# Fitting a nanobody to a 2Fe-2S domain

How does a binder cover exposed leucines while also satisfying the charged side chains and backbone groups around them? That was the problem posed by a patch of strands and loops on our target, a 2Fe-2S iron-sulfur cluster binding domain-containing protein from Pseudomonadota. Every structure here was predicted, and every verdict on binding was computed from those models rather than measured.

The target: MPNVTFSSPLLSHPVTIFTADEESSNVLALAEAHRIPLPHVCGRGECGDCMIDVLTLSGKLLGSILTEKEKARLSAAGKMTPEDIRLAEAKDIAPRYRLACQFVPRYEDVLVKFSGRPGDA

The starting nanobody: DVQLVESGGGVVQPGGSLRLSCVASGYTSGIFLMGWYRQAPGKEREKVAHITNDGSISYADSAKGRFTISRDESKNTVYLQMNSLRPEDTAAYYCRAIGLSLNDDYWGQGTLVTVSS

Here is the predicted structure of the unmutated complex.
């Protein structure tokens, strides 16, 4: 069961959310359900406002597969390089920056950092 | 700059014990997590144990019941007491510290633990 911990200047302390083994909510949905003030607008991987910095606390960072929209948005923001994409696709090495509306942790515990500024993890 | 200095590694017989220490210095924000990870030759780095700033502790299944992580809050120091060591515990052990600021994920240089069989 993955634990998702949110850390941000907008929070007085990190907040840990315990998820069920079959939980399939993306990080944005989880944040909204628990009143975590994660910036967002579209929820579809297009605007980039929900950008987050993700670290694994257990093992390998896995999460959901990158879509073309997410790659394009993160690349445009300077947060994803061609090397990051190559490693993710060729070697299953997960990128650090994601869009919260597109990221679904699997069984790894993660720390999700966000600045509180839209599009700026 | 943040620096992590590990110590306490060495060569021990199966069933033996070692205590690892890691001191964190040079950071300007609080530390959220300190922990121990290990990498055996030819394997990927894996979690052994970590402790968060609220005192919450997590162990890998391979460490439960044999290893104990603890922290000296006043010195930004984390310890790993390793008991009942096995040959499969042979690895380089790395200290990790994650701060509250963005991009504050730091690793030490590692300390070698060898359990001879």
């Amino acid at each position: 069961m993955p634990n998702v911990t949110f850390s941000s200047p907008l929070l007085s302390h990190p907040v840990t959310i315990f998820t069920a083994d079959e939980e399939s909510s993306n990080v944005l949905a989880l944040a909204e359900a628990h009143r975590i003030p994660l910036p967002h607008v579209c929820g579809r991987g297009e605007c980039g406002d929900c950008m987050i910095d993700v670290l694994t606390l257990s093992g390998k960072l896995l999460g959901s597969i990158l879509t073309e929209k997410e790659k394009a948005r993160l690349s445009a923001a300077g947060k994803m390089t061609p090397e990051d994409i190559r490693l993710a696709e060729a070697k299953d090495i997960a990128p650090r920056y994601r869009l919260a509306c597109q990221f679904v942790p699997r069984y790894e515990d993660v720390l999700v950092k966000f600045s509180g500024r839209p599009g700026d993890a | 700059d943040v620096q992590l200095v590990e110590s306490g590694g060495g060569v021990v017989q199966p069933g033996g014990s070692l205590r690892l220490s890691c001191v964190a210095s040079g950071y300007t924000s609080g530390i959220f997590l300190m922990g121990w990870y290990r990498q055996a030759p030819g394997k990927e780095r894996e979690k052994v144990a970590h402790i968060t700033n609220d005192g919450s502790i997590s162990y890998a299944d391979s460490a439960k019941g044999r290893f104990t992580i603890s922290r000296d809050e006043s010195k930004n120091t984390v310890y790993l007491q390793m008991n009942s060591l096995r040959p499969e515990d042979t690895a380089a052990y790395y200290c990790r510290a994650i701060g509250l600021s963005l991009n504050d994920d730091y690793w030490g240089q590692g300390t070698l633990v060898t359990v001879s069989s």

Numbering ran sequentially along each chain, without an antibody scheme. At the start, binder F32 lay against target T5, P14 and L111, while binder Y37 and R96 hydrogen-bonded to the backbone of target L57 and T56, respectively. The CDR3 backbone bonded to target K113. Each mutant was built on, and compared with, the best design so far: the incumbent.

## The CDR1 patch and the CDR3 loop

The first mutant, F32N/S101R, was less likely to bind, by the model. It replaced the ring over target P14 with a small amide and put a positive charge where the binder backbone had met target K113. Either might have hurt, but no reliable pose emerged to show how.

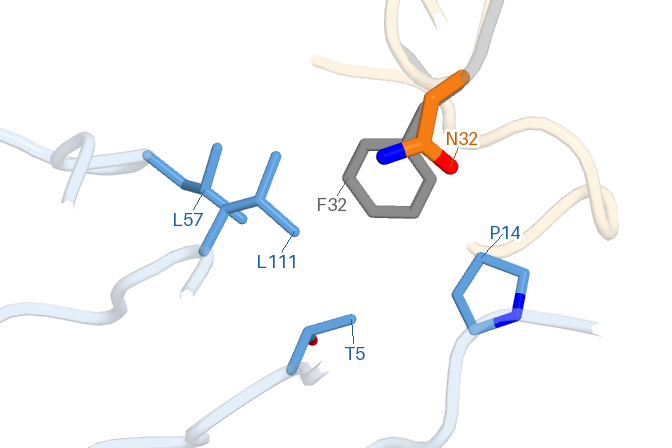
F32N laid onto the earlier pose, with the old side chain gray, the new one orange, and target T5, P14, L57 and L111 blue. Each close-up shows one of several predicted models, with close polar atoms joined by dashes; the text counts only contacts that most of the models share.

F32Q/N103D was also predicted to be damaging. It removed the same ring and put a charge on binder position 103, which had hydrogen-bonded to target Y97. The new contacts were uncertain, so lost hydrophobic packing was only a plausible common cause.

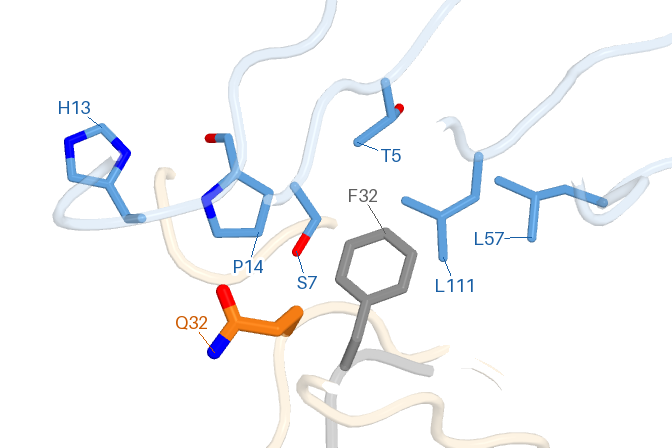
F32Q near target T5, P14 and L111.

## CDR2 and the target's strands

H50Y was predicted to stabilize the complex and became the incumbent. The histidine had only grazed target L57, whereas tyrosine rested against it and hydrogen-bonded to target D109. That aspartate also gained a salt bridge from binder K47 and a hydrogen bond from binder S58. Tyrosine apparently suited this mixed surface, offering a ring to the leucine and a hydroxyl to the carboxylate.

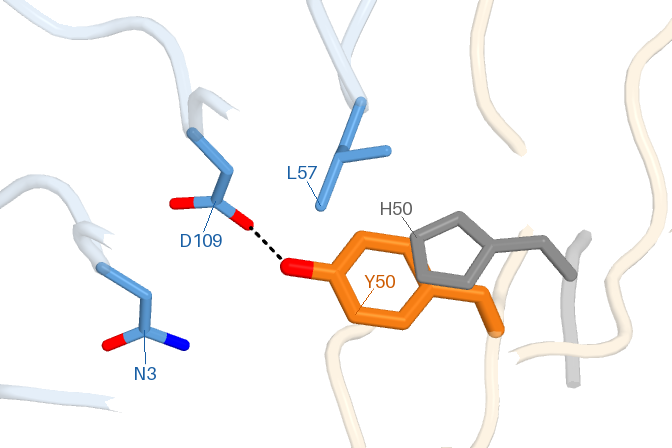
H50Y beside target N3, L57 and D109.

T52I/D54E was predicted to be advantageous, and both substitutions were carried forward. Neither old residue had held a steady contact. Now binder I52 leaned on target T16, E54 brushed target F18, and binder S56 settled against that same ring. The broader contact probably helped, though neither substitution could be credited alone.

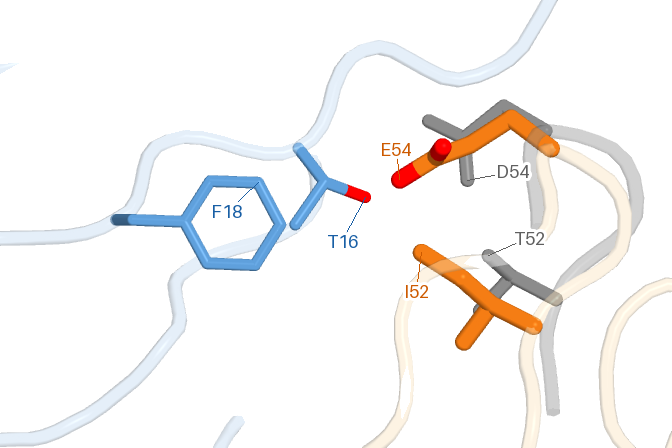
T52I/D54E with target T16 and F18.

## Around the target's leucines

R96E was predicted to destabilize the complex severely. The binder's arginine had hydrogen-bonded to the backbone of target T56, and the mutant could not be placed with confidence. A likely reason was that arginine can donate to a backbone carbonyl, while a glutamate carboxylate cannot.

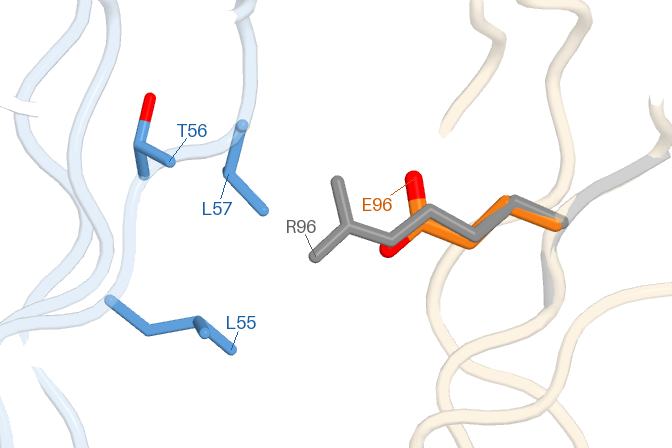
Binder R96E laid onto the earlier pose, by target L55, T56 and L57.

F32L/Y50T was far less likely to bind, by the model. Binder L32 still reached target P14 and also met L111, but T50 lost the tyrosine's hold on target L57 and D109. The pose shifted, bringing binder I98 against target L55 and L111 while CDR2 lost its packing against target T16 and F18. The gains in CDR3 seemingly could not repay those losses.

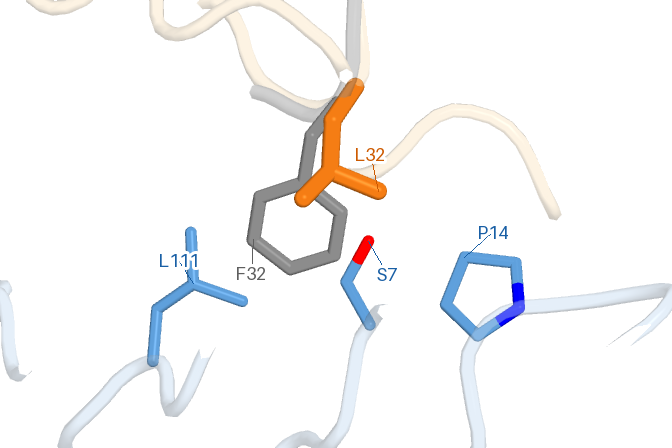
F32L near target S7, P14 and L111, with the old binder laid onto the new pose.

Y50L/D105V was predicted to be very damaging and gave no dependable pose. Binder D105 had only skimmed target L55, so suspicion fell more on position 50, where leucine had no hydroxyl for target D109. The pairing left that unproven.

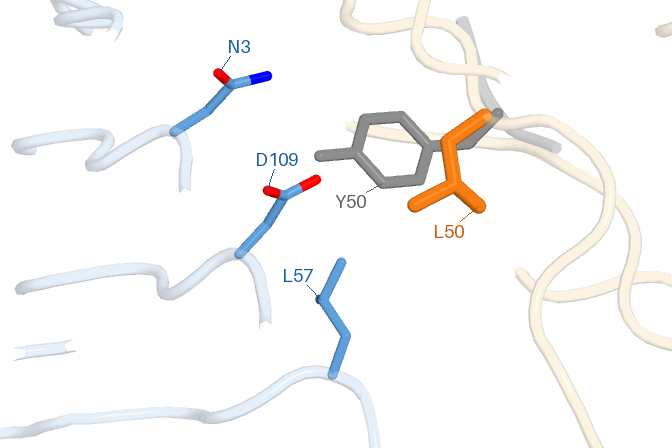
Y50L with target N3, L57 and D109.

I98L was predicted to be tolerated, with no clear gain, and the incumbent stayed. Light contact with target L55 and L57 became light contact with L57 and L111. Binder L102 and N103 gained hydrogen bonds to target K113 as binder S58 lost its bond to target D109, perhaps an even trade.

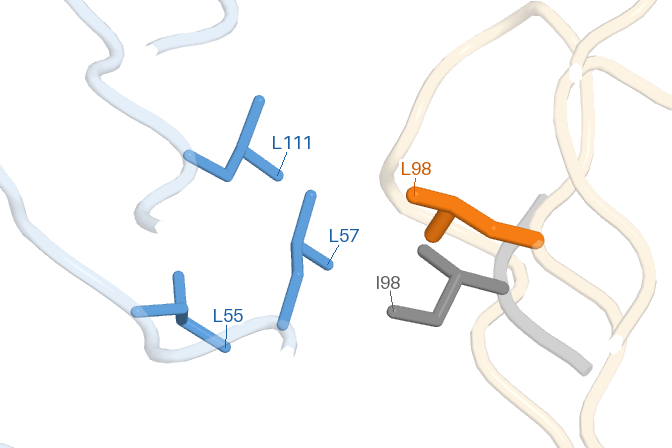
I98L among target L55, L57 and L111.

The model made Y50W/S58R much less likely to bind. Both original binder residues had hydrogen-bonded to target D109. Tryptophan and arginine can donate such bonds too, but their size or geometry may not have fitted, and no trustworthy pose was available to check.

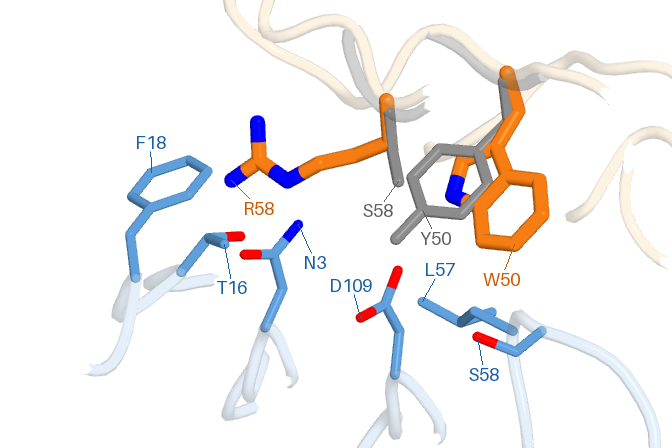
Binder Y50W/S58R laid onto the earlier pose, near target N3, F18, L57 and D109.

S58N/R96M was predicted to destabilize the complex greatly, leaving its arrangement unresolved. Asparagine altered a partner of target D109, and methionine could not replace the arginine's bond to the target T56 backbone. This agreed with R96E, although position 58 might have shared the blame.

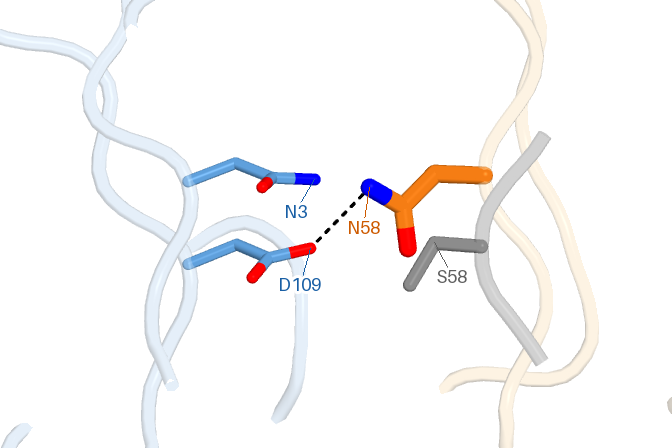
Binder S58N beside target N3 and D109.

## The CDR3 and CDR2 flanks

L33V/L102F was more likely to bind, by the model, and became the incumbent. The shorter valine loosened its contact with target L57. Binder position 102 left target L111 and K113 for target D53, R96 and Y97, adding a backbone hydrogen bond to that arginine. The pose shifted too, moving binder F32 onto target S7 and L111, and binder I52 from target T16 to T5. The benefit could have come from the new ring, the reseating, or both.

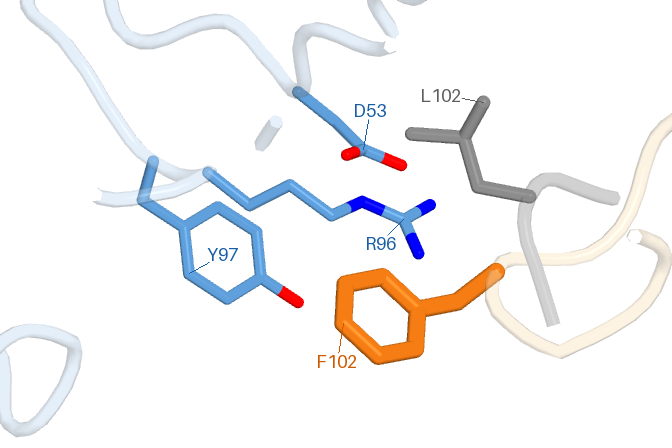
L102F with target D53, R96 and Y97, the old binder laid onto the new pose.

S58Y was predicted to be highly damaging. The binder's serine by now made only glancing contact with target N3 and D109, while tyrosine lay against target N3 and F18. Those added contacts did not explain the loss.

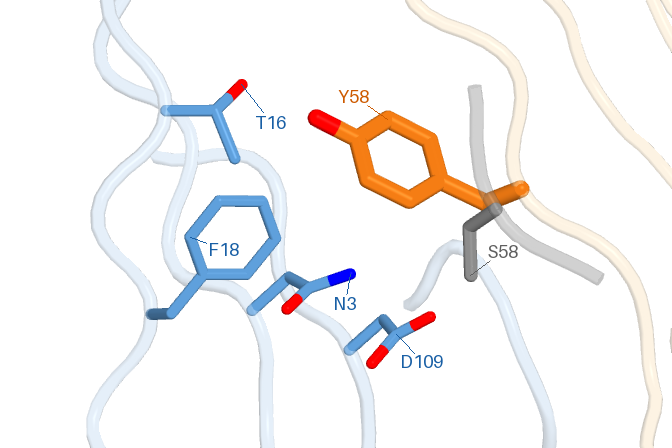
Binder S58Y near target N3, T16, F18 and D109.

Strong destabilization was predicted for Y50F/D105P, which had no convincing pose. Phenylalanine kept the ring that had covered target L57 but lacked the hydroxyl for D109. Proline, near target L55, might also have distorted CDR3, so this was not a clean test of the hydroxyl.

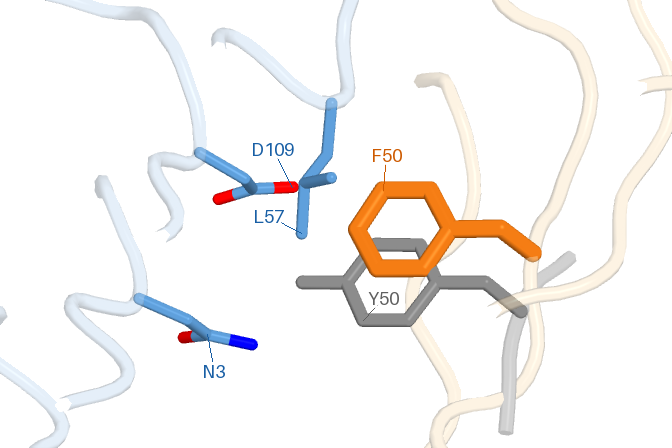
Y50F with target N3, L57 and D109.

L100R/D104E was predicted to be advantageous and took over as the incumbent. Binder L100 had just brushed target S7 and K113. R100 made a backbone hydrogen bond to K113, replacing those from binder G99 and S101. Meanwhile, binder F102 left target R96 and nestled against L55, L111 and K113. Position 104 had no steady contact before or after, so a rearranged loop seemed a better explanation than any new charge pair.

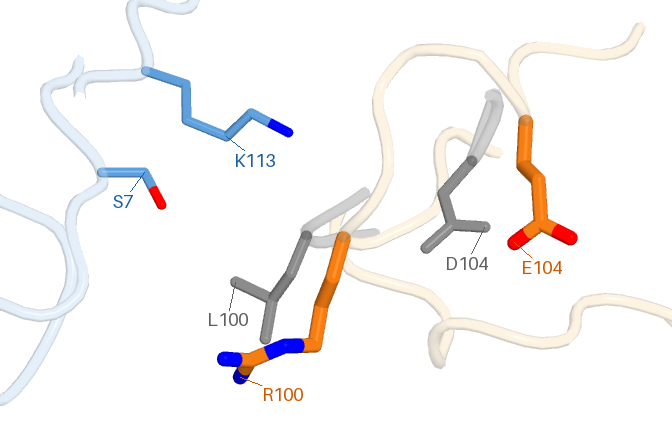
L100R/D104E with target S7 and K113.

E54Q was about as likely to bind as the incumbent, by the model, and was not kept. Glutamate had lightly touched target S12, H13 and P14, and glutamine still grazed the latter two. Charge appeared to matter little at this edge.

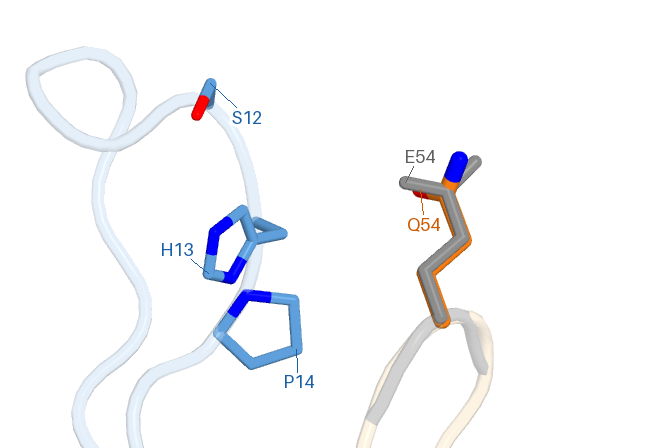
E54Q beside target S12, H13 and P14.

Y50K was predicted to be severely damaging. The tyrosine had engaged both target L57 and D109, and with lysine the model found no reliable placement. A flexible positive chain was apparently no substitute for a rigid ring with a hydroxyl, even beside an aspartate.

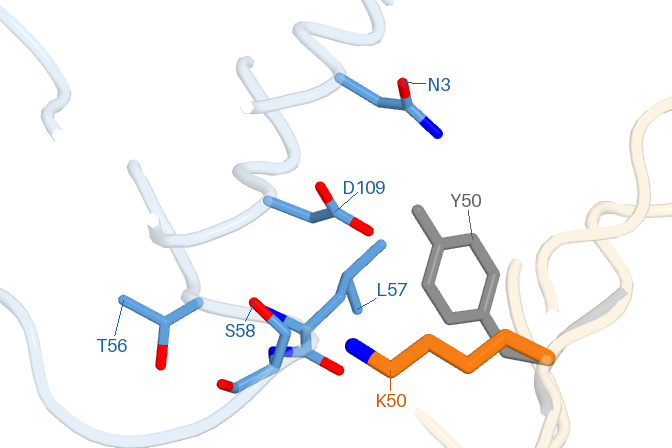
Y50K laid onto the earlier pose, near target N3, L57 and D109.

## The whole interface

The best design carried L33V/H50Y/T52I/D54E/L100R/L102F/D104E. By the model, it was far more likely to bind than the starting nanobody, and its interface was predicted with confidence.

Its sequence: DVQLVESGGGVVQPGGSLRLSCVASGYTSGIFVMGWYRQAPGKEREKVAYIINEGSISYADSAKGRFTISRDESKNTVYLQMNSLRPEDTAAYYCRAIGRSFNEDYWGQGTLVTVSS

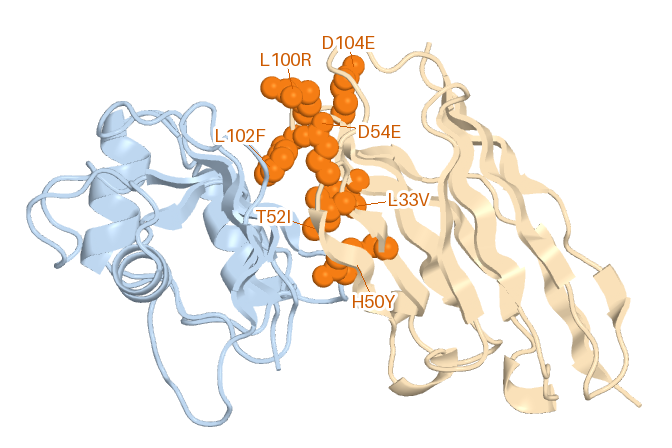
The final complex, with the target pale blue, the binder pale orange, and side chains that differ from the start as orange spheres.

So what did this target want? Most clearly, the predictions favored tyrosine at binder position 50, spanning target L57 and D109, and arginine at binder position 96, bonding to the target T56 backbone. The favored design also placed hydrophobic F32 and I52 around target P14, and I98 and F102 over target L55 and L111, though most of that evidence came from paired substitutions. Its CDR3 backbone bonded to target K113. In the framework, which was never varied, Y37 held target L57, while E44 and K47 formed salt bridges with target K60 and D109.

The predictions allowed conservative changes at binder positions 54 and 98. They disfavored lysine at 50, charge reversal at 96 and a bulky ring at 58. Less directly, they argued against polar amides at 32, other replacements for serine at 58, and every other residue tried in place of Y50.